Nanobody against a Halorhodospira phosphopantetheine-binding protein: interface substitutions, trial by trial

Target, phosphopantetheine-binding protein from Halorhodospira (possibly one domain of it): MTEETEARIERALREALTEIVPEADVGRLDAERTLHAQLGLDSVDFLRFQAALERTAGVSIPGAHGYRLATLDGCRRYLREKLLAG
Starting nanobody (VHH), 117 residues: EVQLVESGGGLVQTGGSLRLSCTASGSISSIIAAGWYRQVPGTQYELVAGIVSSGETYYEDSVKGRFTISRDNAKNTLYLQMNSLKPEDTGMYYCAGDFRGGPHPSWGQGTQVTVSS

Modelled complex:
């Protein structure tokens, strides 16, 4: 995994999260706990986050993959897979 | 590779209960994330409940307080306990999972839940 890919992933996550929760600080989130609990997201908020992440990361995220995006670690793992697969 | 098999669906009356099971060929303790989806024909899939590796759970707003997702590592099984069922809970239910050390399994055939009024 290259530093460029990791930087792209972190930027995409920060941009997508702040679109939904403008005051979110990715560096303060527990990477293994849910975004739902840490940021007070309801189900609509989470769907908006998924759509935002599609745009900011430049990848397609099928709705059936939402369960993989519940934590920061999950998002990072998912995006690494997507970006390596092209 | 992990294979998932859903079971436990059926026909129940409004107010009834069902317990869905999702059995994995590998260890459930290796799970990074899992969830239950449902689909009413002609609609998009809806994620109704999820669980992450820490054991933390989350739910679609319309099922909070009525559905409980859980896992039983001894039986390699993921459960969805569905209480106080309503006609709008009718649909085909699918189990999905992301597991350490393997490609993600395709969803199974699903299990039908029908709630009559």
């Amino acid at each position: 995994m290259t530093e460029e890919t990791e930087a792209r992933i972190e930027r995409a996550l920060r941009e997508a999260l702040t679109e939904i929760v403008p005051e979110a600080d990715v560096g303060r989130l527990d990477a293994e706990r849910t975004l739902h609990a840490q940021l007070g997201l309801d189900s609509v908020d989470f769907l908006r986050f998924q759509a935002a992440l599609e745009r900011t990361a430049g990848v397609s995220i099928p709705g059936a993959h939402g369960y993989r995006l519940a934590t920061l670690d999950g998002c990072r793992r998912y995006l690494r897979e997507k970006l390596l697969a092209g | 590779e992990v294979q998932l098999v859903e079971s436990g669906g059926g026909l129940v009356q409004t107010g009834g209960s069902l317990r869905l099971s999702c059995t994995a060929s590998g260890s459930i303790s290796s799970i990074i994330a899992a969830g239950w989806y449902r689909q009413v024909p002609g609609t998009q899939y809806e994620l109704v409940a999820g669980i992450v590796s820490s054991g933390e759970t989350y739910y679609e707003d319309s099922v909070k307080g009525r559905f409980t997702i859980s896992r039983d590592n001894a039986k390699n099984t993921l459960y969805l306990q569905m209480n106080s069922l309503k006609p709008e809970d009718t649909g085909m239910y699918y189990c999905a999972g992301d597991f350490r050390g393997g490609p993600h399994p395709s969803w199974g055939q699903g299990t039908q839940v029908t709630v009559s009024s």

Residues are counted straight along each chain shown, so the nanobody numbers are not a standard antibody scheme. All structures and binding outcomes here come from a model's calculations; nothing was measured.

The site is mostly helical, with loop residues at its edges. Target Tyr67 sits in the middle, next to Gly63, Ala64, His65 and Gly66. On one side are target Arg68, Arg77 and Glu81; on the other, Glu32, Arg33, Thr34, His36, Ala70 and Thr71. Target Asp42 and Ser43 lie at another edge.

In the starting model, binder Ala33, Tyr37, Leu47 and Ala96 pack against target Tyr67, and the Tyr37 side chain also hydrogen-bonds to the backbone of target Ala64, Gly66 and Tyr67. In CDR2, binder Glu56 forms a salt bridge with target Arg33 and hydrogen bonds with Thr34, while binder Tyr58 lies on target His36 and Ala70. In CDR3, binder Asp98 pairs with target Arg68 and Arg77, though it also sits near the like-charged Glu81.

Each trial below is compared with the baseline, meaning the best design so far.

1. The first trial changes isoleucine 32 to leucine, in CDR1 of the binder. Ile32 rests against target Arg77. Predicted affinity rises, and leucine 32 joins the baseline. Leu32 keeps the contact with Arg77, and the backbone of binder Asp61 gains a hydrogen bond to target Ser43. Leucine and isoleucine are equal in size and both nonpolar, so the gain probably reflects a subtle difference in fit that the contacts don't spell out.

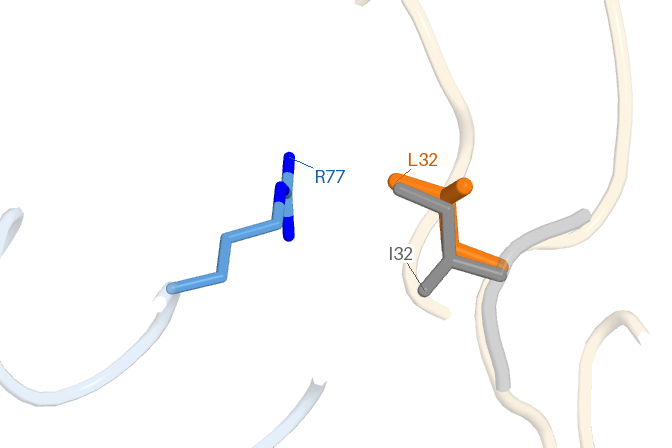
Isoleucine 32 to leucine, near target Arg77, with the old side chain in gray, the new one in orange and the target's residue in blue. These views use one predicted model apiece and draw its polar contacts as dashes; the text follows the consensus of the predictions, so the two can differ.

2. Two substitutions come together: leucine 32 to phenylalanine, and glycine 97 to leucine in CDR3. Leu32 touches target Arg77, while Gly97 makes a hydrogen bond to target Tyr67 through its backbone. The pair is predicted to be beneficial, and both changes are carried forward. Phe32 still covers Arg77, and Leu97 keeps the backbone bond to Tyr67. The Asp61 bond to Ser43 disappears, so the listed contacts don't explain the improvement, and the two changes can't be credited separately.

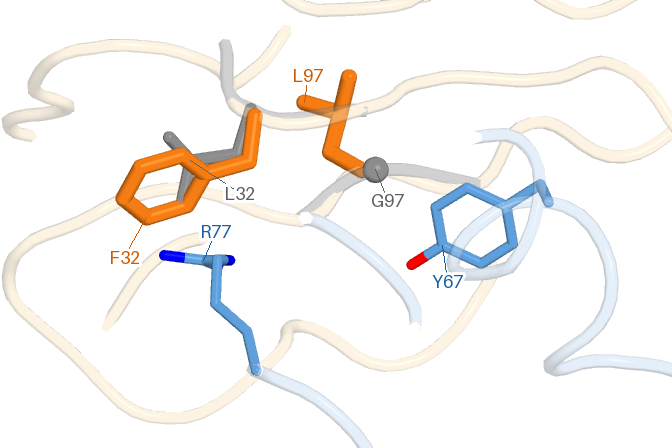
Leucine 32 to phenylalanine and glycine 97 to leucine, with target Tyr67 and Arg77.

3. This trial combines tyrosine 58 to glutamate, leucine 97 to isoleucine and histidine 104 to tyrosine. In the baseline, Tyr58 packs on target His36 and Ala70, Leu97 holds its backbone bond to Tyr67, and His104 hydrogen-bonds with target Arg68 and Glu81. Predicted binding is much weaker, and the baseline stays as it was. Glu58 keeps only His36, Ile97 has little left of its contact with Tyr67, and Tyr104 still packs on Arg68 but without the hydrogen bonds. Binder Glu56 also loses a hydrogen bond to Thr34. The combined loss of contacts likely explains the drop, though not which change matters most.

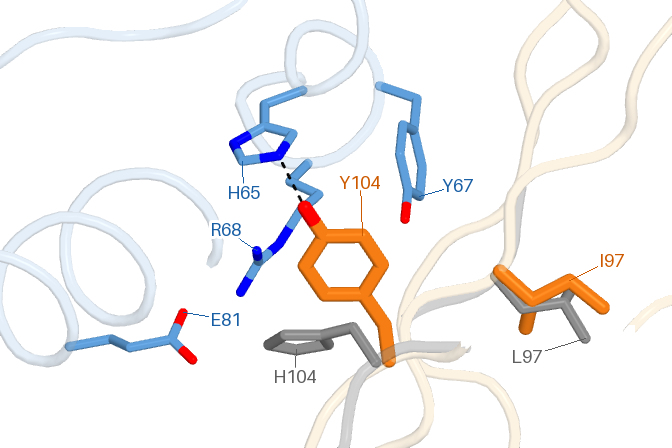
Histidine 104 to tyrosine and leucine 97 to isoleucine, with target His65, Tyr67, Arg68 and Glu81.

4. Here the changes are phenylalanine 32 to glycine, glutamate 56 to serine and tyrosine 58 to phenylalanine. Phe32 covers target Arg77, Glu56 holds Arg33 and Thr34, and Tyr58 sits on His36 and Ala70. The set is predicted to be strongly deleterious, and none of it is kept. The model gives no trustworthy placement for the new side chains, so their contacts can't be read. One likely factor is that serine carries no charge to pair with Arg33, but the three changes are not separated.

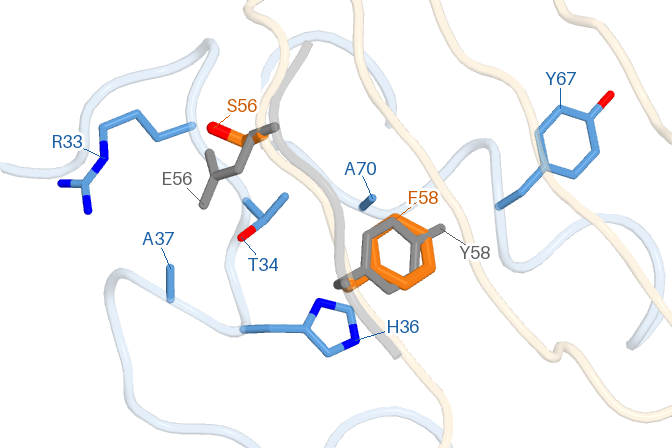
Tyrosine 58 to phenylalanine and glutamate 56 to serine, with target Arg33, Thr34, His36, Ala37, Tyr67 and Ala70.

5. A single substitution, tyrosine 58 to serine, tests the CDR2 residue that packs on target His36 and Ala70. Predicted affinity falls sharply, and Tyr58 stays. The new interface is not modelled with confidence. Since nothing else changes, the loss belongs to this position, probably because small, polar serine can't replace the broad aromatic surface of tyrosine.

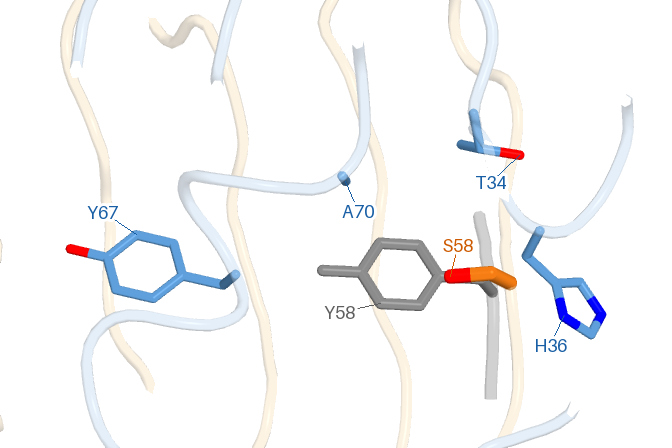
Tyrosine 58 to serine, with target Thr34, His36, Tyr67 and Ala70.

6. Three changes arrive at once: phenylalanine 32 to tyrosine, alanine 33 to glycine and leucine 97 to proline. Phe32 lies on target Arg77, Ala33 packs against Tyr67, and Leu97 bonds to Tyr67 through its backbone. Predicted binding is greatly reduced, and the baseline is unchanged. No reliable pose shows what the new residues touch. Glycine has no side chain to fill Ala33's place against Tyr67, which may contribute, but the other two changes could matter as much or more.

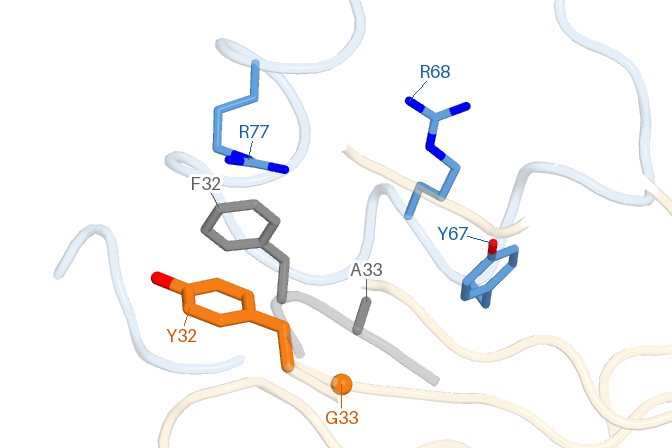
Phenylalanine 32 to tyrosine and alanine 33 to glycine, the variant laid onto the earlier design's pose, with target Tyr67, Arg68 and Arg77.

7. Valine 52 to methionine is tried alone. Val52, in CDR2, packs on target Thr34 and Thr71. The substitution is predicted to be highly deleterious, so valine remains. The model's placement of Met52 is too uncertain to interpret. Methionine is longer than valine, and a likely reading is that this spot between two threonines has little room for the extra length.

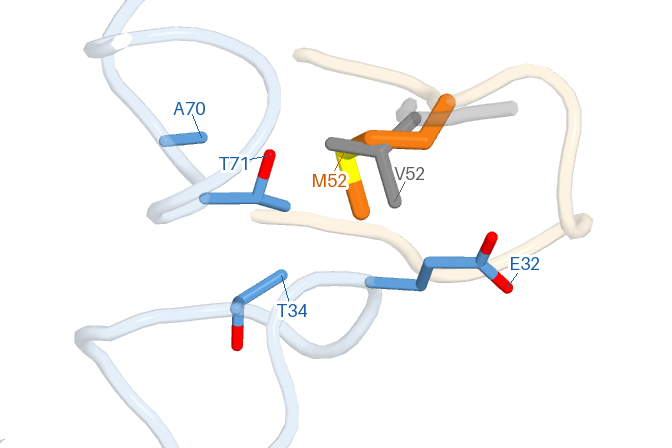
Valine 52 to methionine, the variant laid onto the earlier design's pose, with target Glu32, Thr34, Ala70 and Thr71.

8. Position 58 returns with tyrosine 58 to leucine on its own. The tyrosine still covers target His36 and Ala70. Predicted binding is far weaker, and the tyrosine is retained. Leu58 reaches Thr34 and His36 but loses Ala70, and binder Tyr37 loses its hydrogen bond to the backbone of target Gly63. Leucine is nonpolar but not aromatic, so greasiness alone does not seem to be enough here.

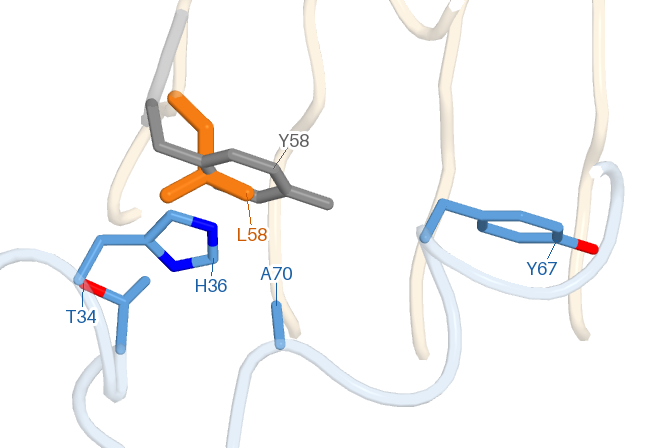
Tyrosine 58 to leucine, with target Thr34, His36, Tyr67 and Ala70.

9. This trial joins phenylalanine 32 to leucine, aspartate 98 to glutamate and glycine 102 to proline. Phe32 touches target Arg77, Asp98 pairs with Arg68 and Arg77 while packing on Tyr67 and Arg68, and Gly102 has no steady partner. Predicted binding is improved, and all three changes enter the baseline. Leu32 keeps Arg77, Glu98 keeps both salt bridges, and Pro102 now packs on target Glu81. That added contact may help, though the trial doesn't isolate it.

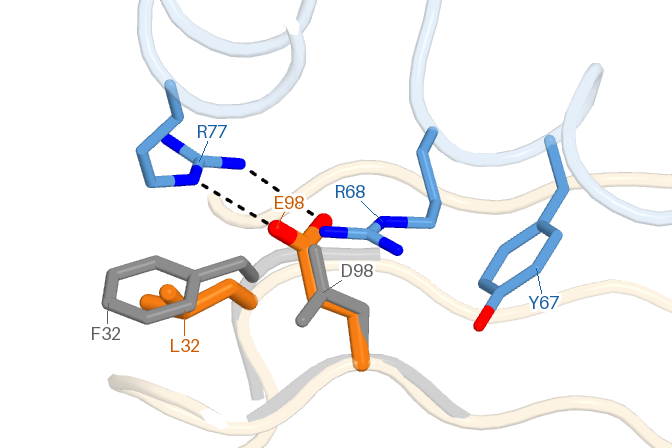
Aspartate 98 to glutamate and phenylalanine 32 to leucine, with target Tyr67, Arg68 and Arg77.

10. Leucine 32 to phenylalanine is paired with tyrosine 59 to phenylalanine. Leu32 packs on target Arg77, and Tyr59 makes only marginal contact with Ser43. The pair is predicted to be neutral, so the baseline keeps Leu32 and Tyr59. Phe32 still covers Arg77, Phe59 has no steady contact, and the Asp61 side chain gains a hydrogen bond to the backbone of Ser43. Little of substance changes at the interface, which fits the flat result.

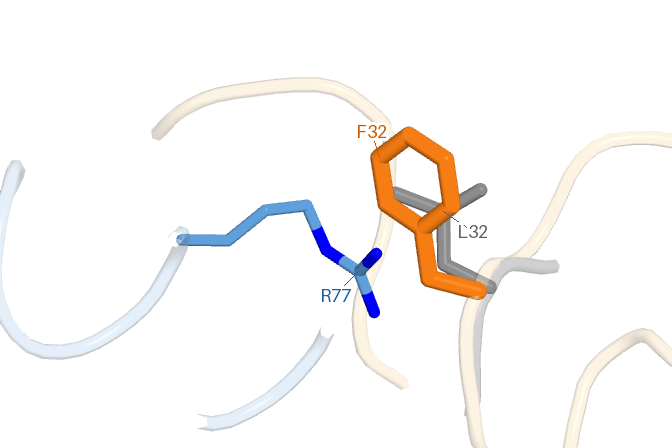
Leucine 32 to phenylalanine, with target Arg77.

11. Valine 52 to leucine, tyrosine 58 to isoleucine and histidine 104 to isoleucine are made together. Val52 packs on target Thr34 and Thr71, Tyr58 on His36 and Ala70, and His104 hydrogen-bonds with Arg68 and Glu81. Predicted affinity drops steeply, and nothing is carried forward. The new contacts can't be resolved. Isoleucine's side chain can't form hydrogen bonds, so the His104 links are probably lost, but the blame can't be divided.

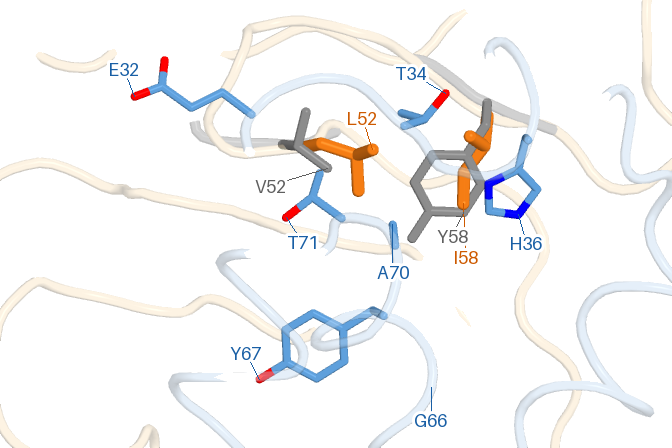
Tyrosine 58 to isoleucine and valine 52 to leucine, the variant laid onto the earlier design's pose, with target Glu32, Thr34, His36, Gly66, Tyr67, Ala70 and Thr71.

12. Serine 54 to tyrosine is combined with proline 102 to valine. Ser54 just grazes target Glu32, and Pro102 packs on Glu81. The pair is predicted to be strongly deleterious, and both original residues stay. Without a dependable pose, the cause remains open; tyrosine's much greater bulk at position 54 is one possibility.

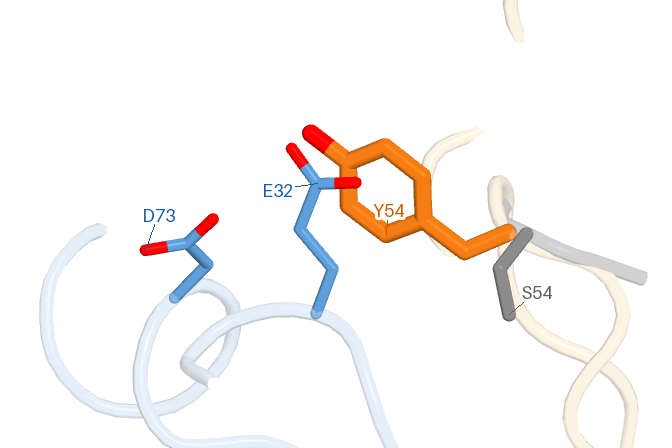
Serine 54 to tyrosine, the variant laid onto the earlier design's pose, with target Glu32 and Asp73.

13. The next set is leucine 32 to tryptophan, alanine 34 to proline and leucine 97 to valine. Leu32 covers target Arg77, Ala34 is at the fringe of Tyr67, and Leu97 bonds to Tyr67 through its backbone. Predicted binding is much reduced, and the baseline holds. The model is unsure where the new residues go. Tryptophan may be too large for position 32, but proline's rigidity in CDR1 could equally be at fault.

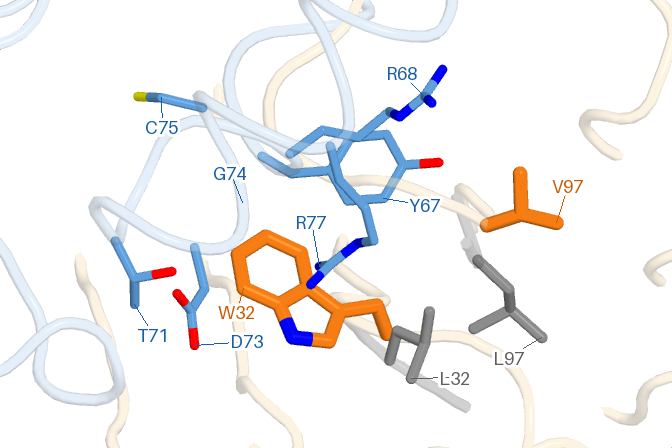
Leucine 32 to tryptophan and leucine 97 to valine, the variant laid onto the earlier design's pose, with target Tyr67, Arg68, Thr71, Asp73, Gly74, Cys75 and Arg77.

14. Glycine 35 to asparagine is a lone change in CDR1, where Gly35 lightly brushes target Tyr67. Predicted affinity falls by a wide margin, and glycine stays. Asn35 does pack on Tyr67, but binder Tyr37 loses its hydrogen bonds to the backbone of Gly63 and Gly66, and binder Leu47 loses Tyr67. The added side chain probably crowds its neighbors, costing more than it brings.

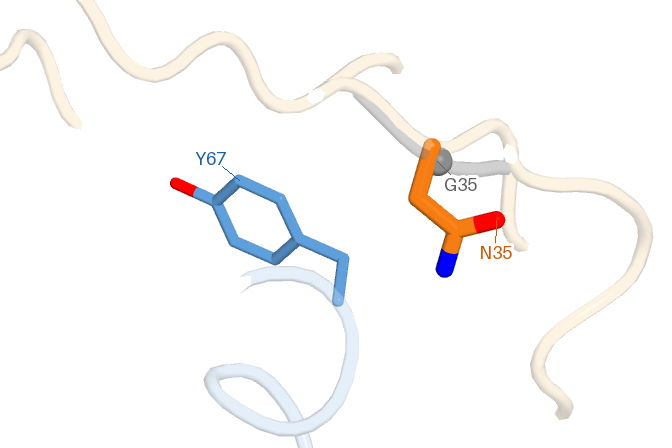
Glycine 35 to asparagine, with target Tyr67.

15. Three changes combine: glutamate 56 to aspartate, glutamate 98 to aspartate and proline 102 to arginine. Glu56 holds target Arg33 and Thr34, Glu98 pairs with Arg68 and Arg77, and Pro102 packs on Glu81. Predicted binding is far weaker, and the baseline is kept. The new contacts are not confidently modelled. Asp98 made both salt bridges in earlier designs, so it is unlikely to explain the whole loss; the shorter Asp56 may reach Arg33 less well, but Arg102 remains a suspect too.

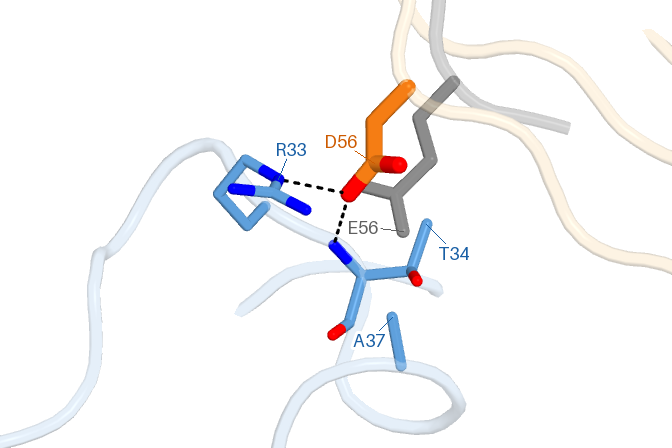
Glutamate 56 to aspartate, with target Arg33, Thr34 and Ala37.

16. The last trial pairs leucine 32 to phenylalanine with glutamate 98 to glycine. Leu32 rests on target Arg77, and Glu98 pairs with Arg68 and Arg77. The pair is predicted to be severely deleterious, and neither change is kept. The pose is again too uncertain to read. Phenylalanine was tolerated at position 32 in trials 2 and 10, so the likelier cause is the missing negative charge opposite two arginines.

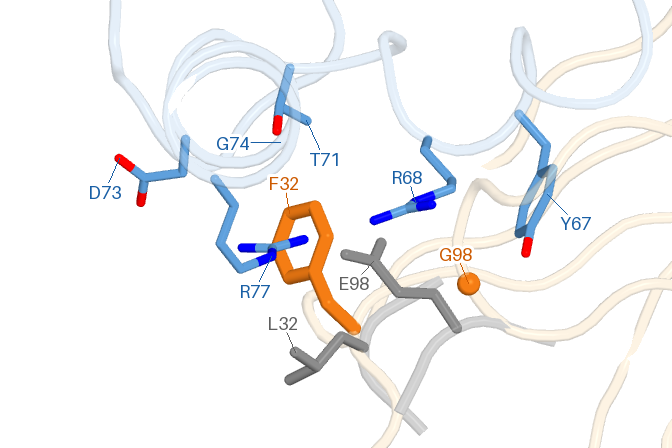
Glutamate 98 to glycine and leucine 32 to phenylalanine, the variant laid onto the earlier design's pose, with target Tyr67, Arg68, Thr71, Asp73, Gly74 and Arg77.

The overall best is therefore the design from trial 9. It differs from the start by leucine 32, leucine 97, glutamate 98 and proline 102, and its predicted binding is far stronger than the starting design's.

Final design: EVQLVESGGGLVQTGGSLRLSCTASGSISSILAAGWYRQVPGTQYELVAGIVSSGETYYEDSVKGRFTISRDNAKNTLYLQMNSLKPEDTGMYYCALEFRGPPHPSWGQGTQVTVSS

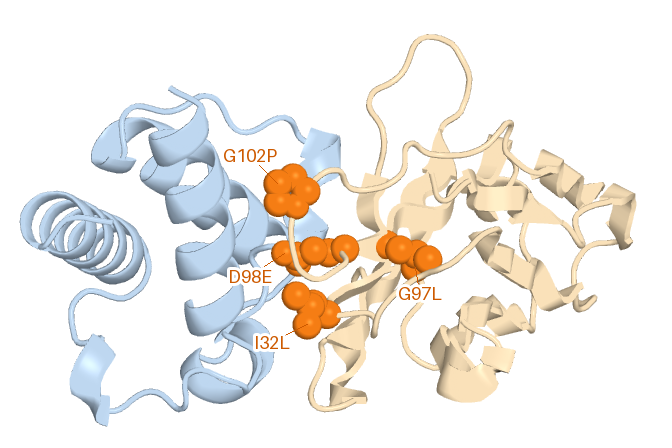
The whole final complex, with the target in pale blue, the binder in pale orange and the side chains that differ from the start as orange spheres.

What this target wants from a binder, as far as the predictions go, starts with a tyrosine at position 58 against target His36 and Ala70. Serine and leucine each fail there alone, and glutamate, phenylalanine and isoleucine fail in company. At position 52, the predictions favor compact valine between Thr34 and Thr71; methionine fails alone, and leucine fails within a set. Position 35 favors glycine, which leaves room for Tyr37 and Leu47 to hold the Tyr67 region.

The arginines call for acids: glutamate at 56 for Arg33, and an acid at 98 for Arg68 and Arg77. Removing either charge coincides with a large predicted loss, though always alongside other changes. Position 32 accepts leucine or phenylalanine over Arg77, while glycine, tyrosine and tryptophan appear only in losing sets. Leucine at 97, histidine at 104 and proline at 102 are also favored, with less certainty, because their alternatives were never tested alone. The predictions advise against trading away the aromatic ring at 58, adding bulk at 35 or 52, or leaving the target's arginines without a negative partner.